# Fitting a nanobody to a Rhizobium response regulator receiver protein

A surface that mixes greasy and polar side chains poses a double problem: a binder must cover the nonpolar groups while replacing the water it strips from the polar ones. The site studied here, on a response regulator receiver protein from Rhizobium, was such a surface. It comprised a helix rich in valine and alanine, a short strand and several largely polar loops.

Target sequence: MPPDLRILIVEDEFFIATDLAQTLRDEGYAVAGPVPSVGEALMLIDEGTVAAAVLDIHLNDEHSYPVADHLARLGIPFLFLTSYVEADLPERFKNRPLISKLANVQAVVVVLQAFLT

Starting nanobody: QVQLVESGGGLVQAGGSLRLSCAASGSISSLKLLGWYRQAPGKQRELVAAINNRDKIYYADSVKGRFTLSRDNAKNTVYLQMNSLKPEDTAVYYCNVYDRGNYWGQGTQVTVSS

Predicted starting complex, target first:
């Protein structure tokens, strides 16, 4: 699809964010970010070129839930990353895909392809 | 609303095989993502295998070459063929479907004895 539509990555751990971004670029996706914060993510979403997003649940000392709420309002699909056994997600997000950060990053690619077709 | 019913779990000796089935209450041909997760006691739930609506298949590194994911759209059923089973494959296996929401089965126990 259009090369200027982008996958947003919201992740504050540098090596995870960099590896994920490179993998998505290798698969032919354009990437927005990675960005480590809610504020930066919201700014990128408002630029209007985000087609789907990958959100770490925990970003330093805040949750990514405000980003997820904004994406939901815009109808932009997204998935969560987690570091541990099933996160205690708010009920409104329990229907979103959840992938362990320990999983092979190709799990993220399979889910993103489902979003974009 | 999609209802999912898993079957085919059980006790098997190492090196053996099982085929898990997941029967869906509605058509699976339009669903965006179909797959299987597993969770062993005290461990993180992990994605084992998934197929998307572009027929791209993911397998966890620990099961590649041993497990095969397939679907039968006419029967609205997803299968996981598990060969060369190892004790570390012991877990509850959950069928999962994503479209606009996630739908989960109740799980089926797989136990692999040494």

Residues are numbered sequentially along each chain, without an antibody numbering scheme. All structures and effects came from comparing computer predictions, and none was measured. The starting nanobody had no reliably predicted binding position. Each mutant was made from, and compared with, the best design so far, called the template.

## 1. N102M

With N102M, in the binder's CDR3 loop, the modelled complex seemed far more tightly bound. The nanobody now settled into a definite position, with Met102 lying against target Asn95, Arg96 and Pro97 and forming a backbone-to-backbone hydrogen bond with Asn95. Asparagine has the same backbone, so the gain probably came from methionine's flexible, nonpolar side chain covering this loop. The mutant became the template.

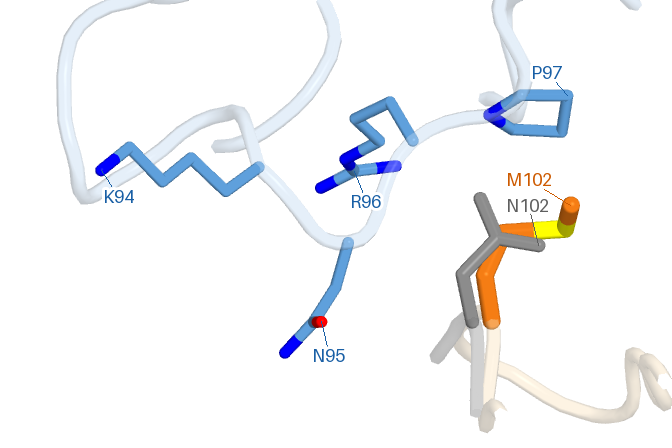
N102M beside target Lys94, Asn95, Arg96 and Pro97, with the old side chain gray, the new one orange and target residues blue. Only one of the repeated predictions is pictured each time, with dashes for its possible hydrogen bonds; only those that persist from model to model count as bonds in the text.

## 2. Y98P

Should Y98P be adopted, the prediction ran, the target would be held far more weakly. Tyr98 of CDR3 had rested against target Pro97 and Phe115, whereas the mutant could not be placed reliably. Proline offers little reach and constrains the backbone, and either property could have disturbed this nonpolar contact. Tyr98 stayed.

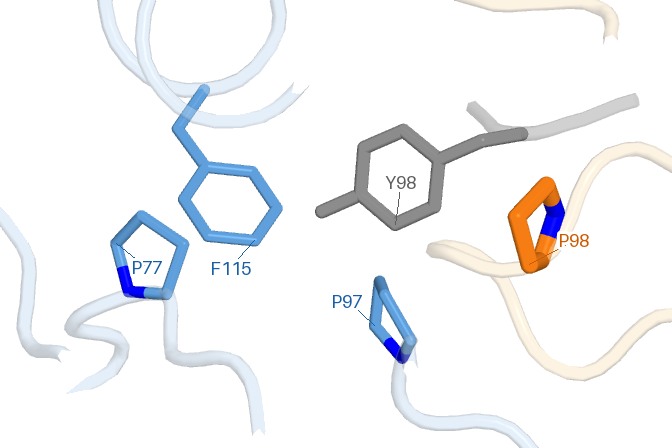
Y98P laid onto the template's pose, near target Pro77, Pro97 and Phe115.

## 3. Y58E

Predicted binding after Y58E, in CDR2, was reduced. Tyr58 had covered Gln106, Ala107 and Val110 on the target helix. Glu58 kept those neighbors and added a hydrogen bond to target Asn104, while binder Leu33 and Arg54 gained contact with target Val111 and Gln113, respectively. A longer contact list thus did not mean a better design, perhaps because a carboxylate covers nonpolar surface less well than a ring does. The substitution was dropped.

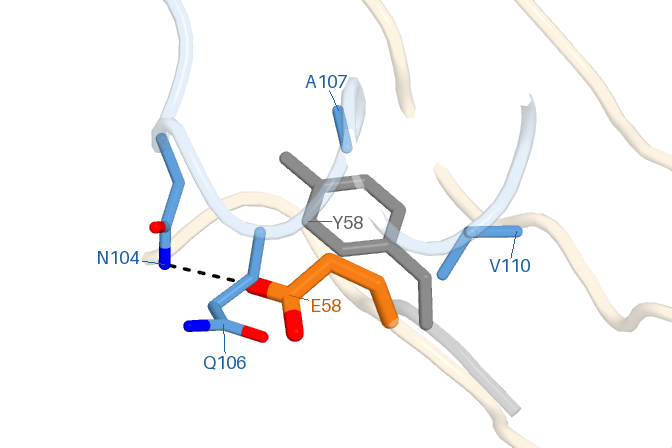
Y58E with target Asn104, Gln106, Ala107 and Val110.

## 4. Y58R

The Y58R mutant had far lower predicted affinity than the template. No dependable binding position remained to replace the one in which Tyr58 met target Gln106, Ala107 and Val110. Both charge signs had now fared worse, suggesting that this patch preferred an uncharged cover. Tyr58 was retained.

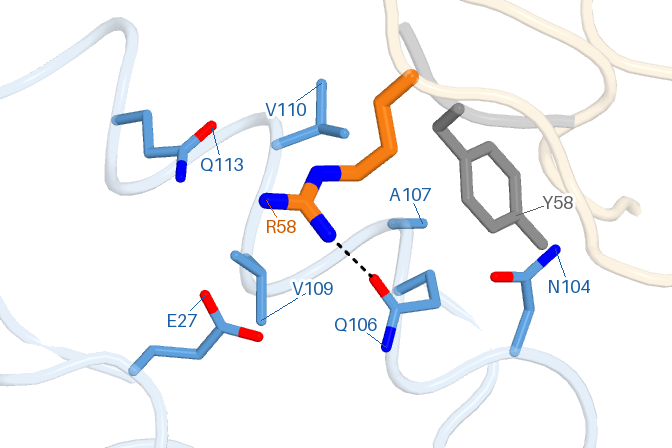
Y58R with target Glu27, Asn104, Gln106, Ala107, Val109, Val110 and Gln113.

## 5. N52L

Swapping in N52L left the nanobody a far weaker binder in the model. Asn52 of CDR2 had touched target Val110 and hydrogen-bonded both to its backbone and to target Gln113. Leucine is similar in size but its side chain cannot make such bonds, which may explain why the docking became uncertain. The template was unchanged.

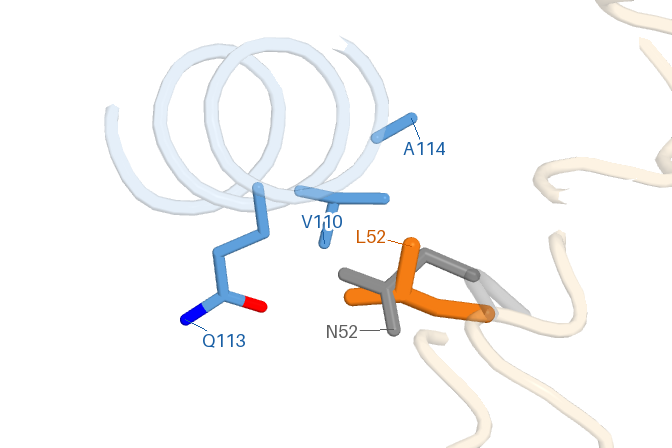
N52L with target Val110, Gln113 and Ala114.

## 6. N52Y and Y58I

N52Y and Y58I modified CDR2 together, and predicted affinity fell. Tyr52 leaned on target Val110 and Gln113 without asparagine's hydrogen bonds, and Ile58 reached only target Gln106, giving up Ala107 and Val110.

The nanobody also shifted. Its Lys32 gained target Thr117 and its Leu33 gained Val110 and Val111, while its Asn53 and Arg54 left Thr117 and its Lys56 left Val109. The cost could not be divided between the substitutions, and neither was kept.

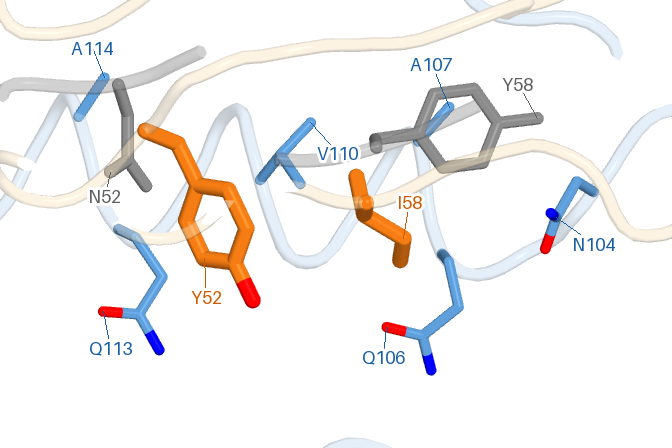
N52Y and Y58I with target Asn104, Gln106, Ala107, Val110, Gln113 and Ala114.

## 7. N52F and Y98M

With N52F and Y98M, the modelled complex seemed far more loosely bound, and its arrangement was unresolved. Phenylalanine lacked the amide that had linked binder Asn52 to the target helix, and methionine replaced the ring beside target Pro97 and Phe115. This mutant alone could not show which mattered more. The pair was set aside.

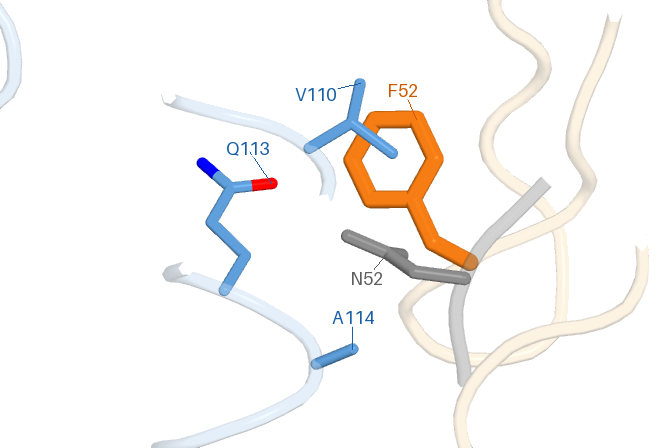
N52F, one of the paired substitutions, with target Val110, Gln113 and Ala114.

## 8. Y98Q

Were Y98Q adopted, the target was expected to be held far more weakly. The mutant found no convincing placement. Glutamine does not constrain the backbone as proline does, so a likelier explanation was that its polar amide poorly replaced a ring against target Pro97 and Phe115. Tyr98 again remained.

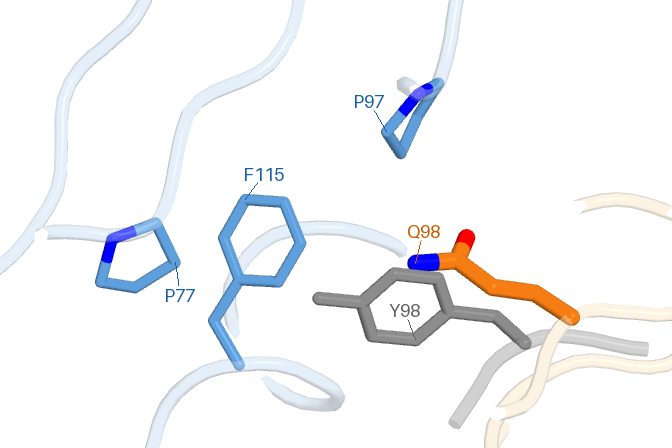
Y98Q with target Pro77, Pro97 and Phe115.

## 9. M102R

Computed binding after M102R was sharply reduced, and the defined complex gained with methionine disappeared. Arginine is also long and flexible, but it would bring a positive charge toward target Arg96. Since neither asparagine nor arginine supported a definite position, nonpolar character appeared to matter against the target's Asn95–Pro97 loop. Met102 was kept.

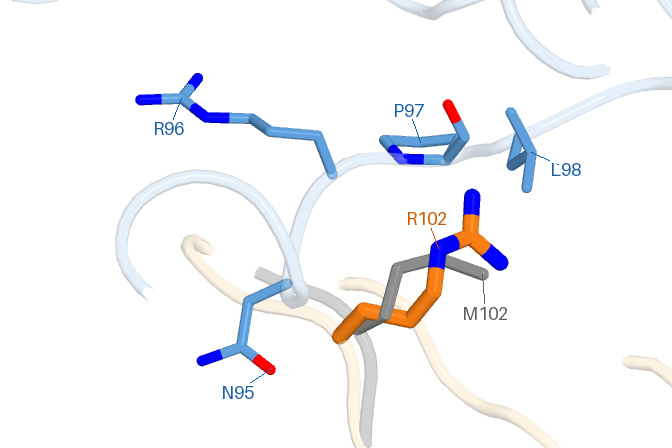
M102R laid onto the template's pose, near target Asn95, Arg96, Pro97 and Leu98.

## 10. Y98M

The single mutant Y98M had about the same predicted affinity as the template. Met98 kept contact with target Phe115 and exchanged Pro97 for Ala114. An aromatic ring was apparently dispensable if a sizeable nonpolar side chain took its place. This also pointed to N52F as the main liability in mutant 7. With no clear gain, the template kept Tyr98.

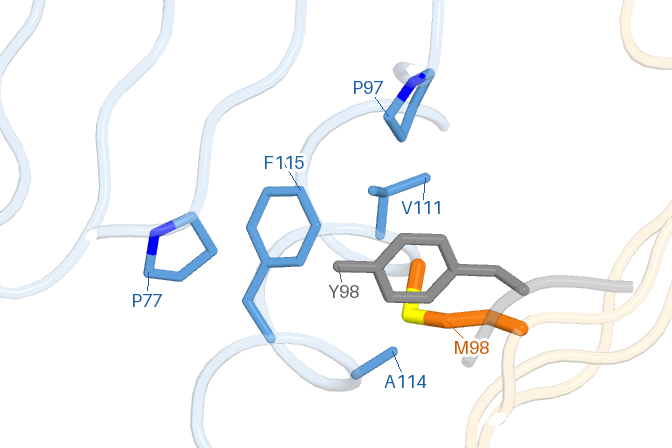
Y98M with target Pro77, Pro97, Val111, Ala114 and Phe115.

## 11. L33F

Swapping in L33F, in CDR1, gave a weaker predicted binder. Leu33 had met only target Ala114, whereas Phe33 also reached Val110 and Val111. These added nonpolar contacts did not explain the decline, although the rigid ring may have fitted awkwardly against the helix. Leu33 stayed.

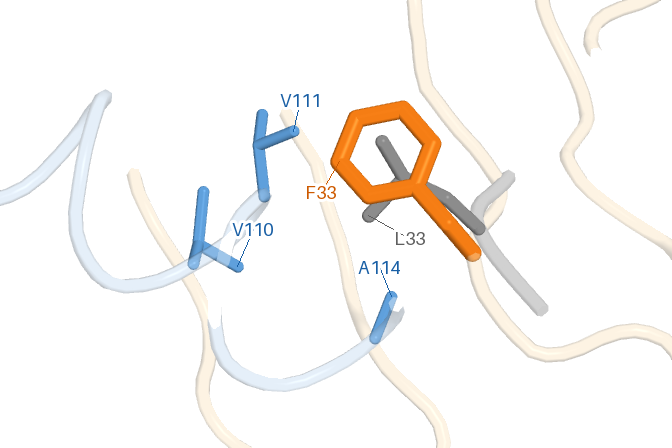
L33F with target Val110, Val111 and Ala114.

## 12. N52A

When N52A was introduced, computed affinity fell steeply. Ala52 still touched target Val110, but the hydrogen bonds to its backbone and to Gln113 were gone. Binder Asn53 picked up target Gln113, and binder Arg54 lost target Thr117. Small, medium and large replacements at position 52 had all appeared in poorer mutants, so the missing amide was a better common explanation than size. Asn52 was retained.

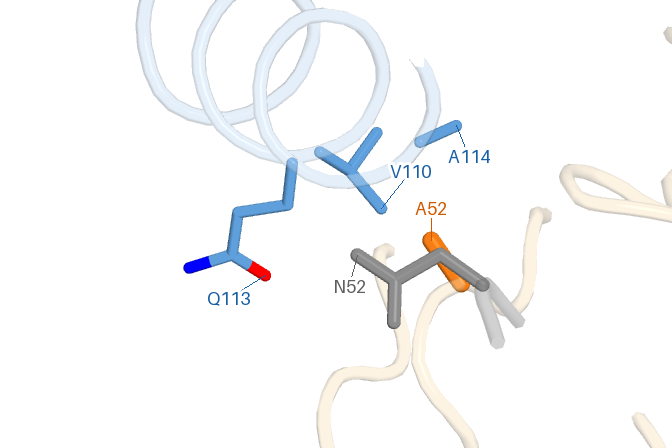
N52A with target Val110, Gln113 and Ala114.

## 13. K56R

With K56R, in CDR2, the modelled complex seemed more tightly bound. Lys56 had lain along target Val109 and Val110. Arg56 preserved that contact and added a salt bridge to target Glu27 and a hydrogen bond to Gln106. The charge was unchanged, so the benefit probably lay in the guanidinium group's longer reach and its ability to donate hydrogen bonds in several directions. This mutant became the template.

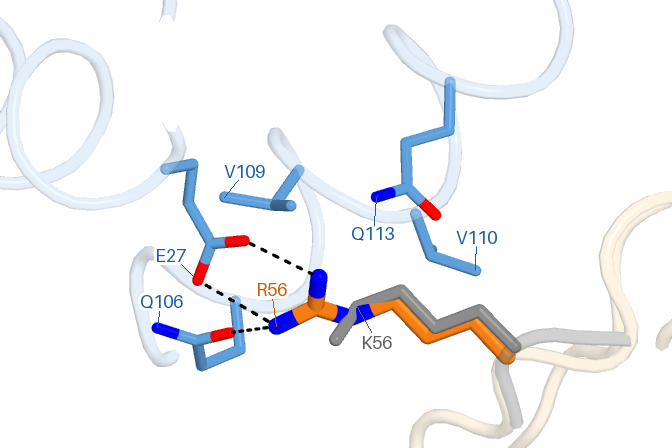
K56R with target Glu27, Gln106, Val109, Val110 and Gln113.

## 14. R54L and G101E

Should R54L and G101E be adopted, the model indicated, the target would be held more tightly. In CDR2, Arg54 had contacted target Thr117, and Leu54 covered Gln113 as well. In CDR3, Gly101 had only grazed target Asn95, whereas Glu101 lay against it and formed a hydrogen bond. Better coverage of the helix end and a new polar link were both plausible contributions, but neither was tested alone. Both were carried forward.

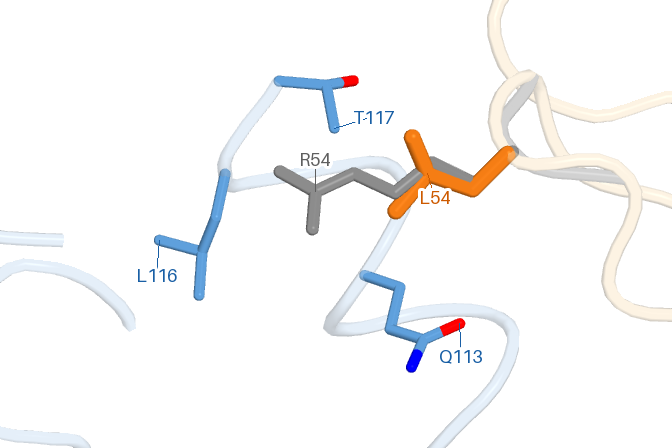
R54L, one of the paired substitutions, with target Gln113, Leu116 and Thr117.

## 15. L33F

Predicted binding after L33F, now made on the updated template, was greatly reduced. Phe33 again extended leucine's contact with target Ala114 to Val110 and Val111. Binder Lys32 gained contact with target Thr117, while binder Met102 lost target Arg96. The ring may have nudged CDR3 away from the target loop, although that loss had not accompanied the decline in mutant 11. Leu33 was kept.

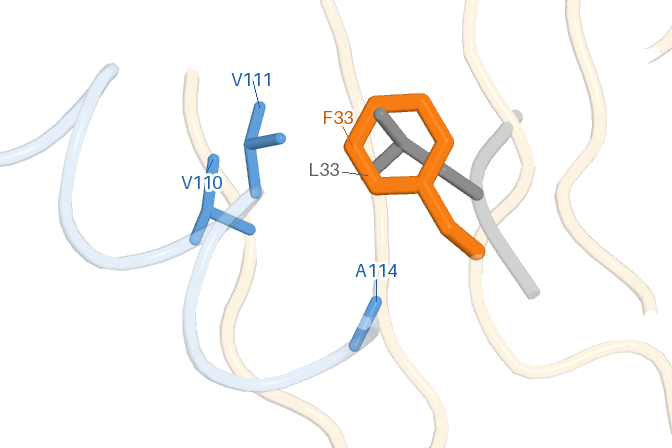
L33F on the updated template, with target Val110, Val111 and Ala114.

## 16. A50S

The A50S mutant had lower predicted affinity than the template. At this CDR2 position, alanine and serine alike only brushed target Val110. Elsewhere, framework Gln44 lost its hydrogen bond to target Ser100, and binder Asn53 no longer lay against target Thr117. The local contacts gave no clear explanation, though an unpartnered hydroxyl may have slightly altered how the nanobody sat. Ala50 remained.

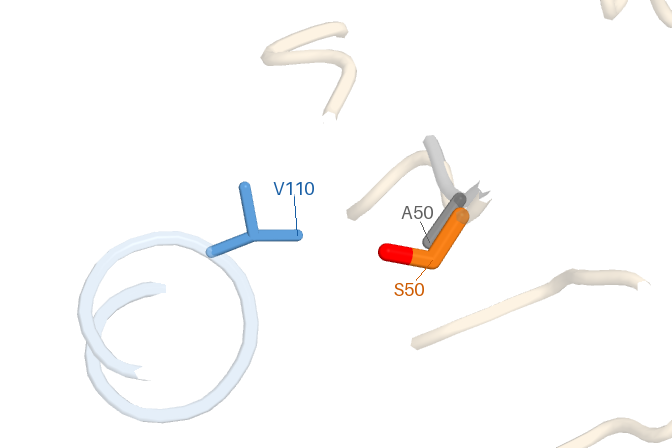
A50S with target Val110.

## 17. L54T and Y98K

Swapping in L54T and Y98K left a far weaker predicted binder with no settled position. Threonine shortened the side chain that had covered target Gln113 and Thr117, and lysine put a charge where Tyr98 had met target Pro97 and Phe115. The earlier results at position 98 made lysine suspect, but the effects were not separated. Neither substitution was kept.

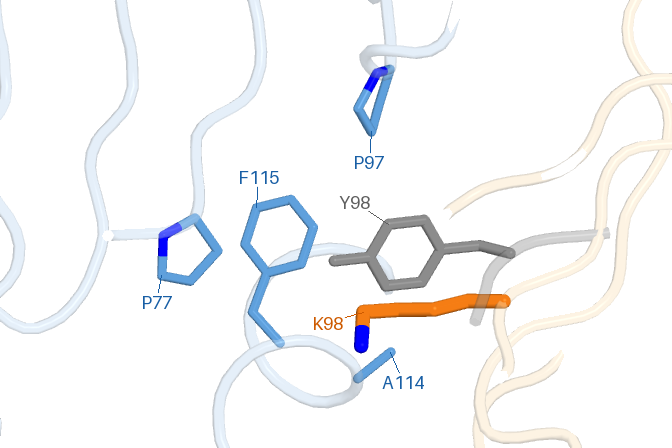
Y98K, one of the paired substitutions, with target Pro77, Pro97, Ala114 and Phe115.

## What the predictions favored

The best design overall was mutant 14, carrying R54L, K56R, G101E and N102M. It had a confidently modelled interface and far stronger predicted binding than the starting nanobody.

Final nanobody: QVQLVESGGGLVQAGGSLRLSCAASGSISSLKLLGWYRQAPGKQRELVAAINNLDRIYYADSVKGRFTLSRDNAKNTVYLQMNSLKPEDTAVYYCNVYDREMYWGQGTQVTVSS

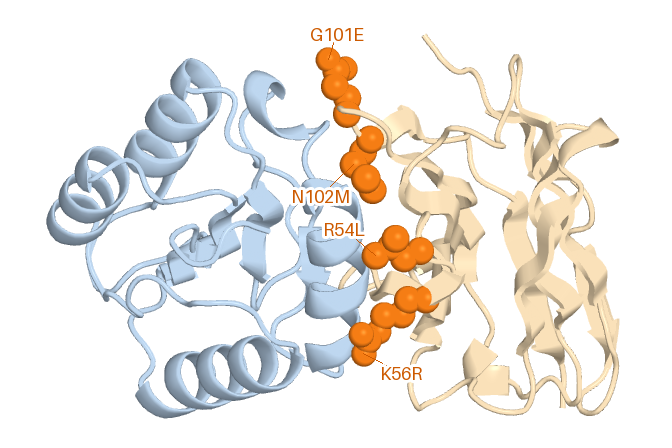
The final complex, with the target pale blue, the binder pale orange and side chains that differ from the start as orange spheres.

Against the target's Asn95–Pro97 loop, the predictions favored nonpolar methionine at binder position 102. Beside target Phe115, binder position 98 needed a sizeable nonpolar surface, supplied about equally by tyrosine or methionine.

Along the target helix, they favored binder Asn52 for its hydrogen bonds, Tyr58 as a broad uncharged cover, and Arg56 to reach target Glu27 and Gln106. Binder Leu54 and Glu101 were supported only as a pair. Framework Tyr37, Gln44 and Asp61 also made hydrogen bonds, and Leu47 met target Ile99, but these positions were never varied.

The changes to avoid in the binder were loss of the amide at 52, charge at 58, arginine or asparagine at 102, proline or glutamine (and probably lysine) at 98, phenylalanine at 33 and serine at 50. Extra contacts alone did not ensure better predicted binding: the side chain's shape and polarity also had to suit the surface it covered.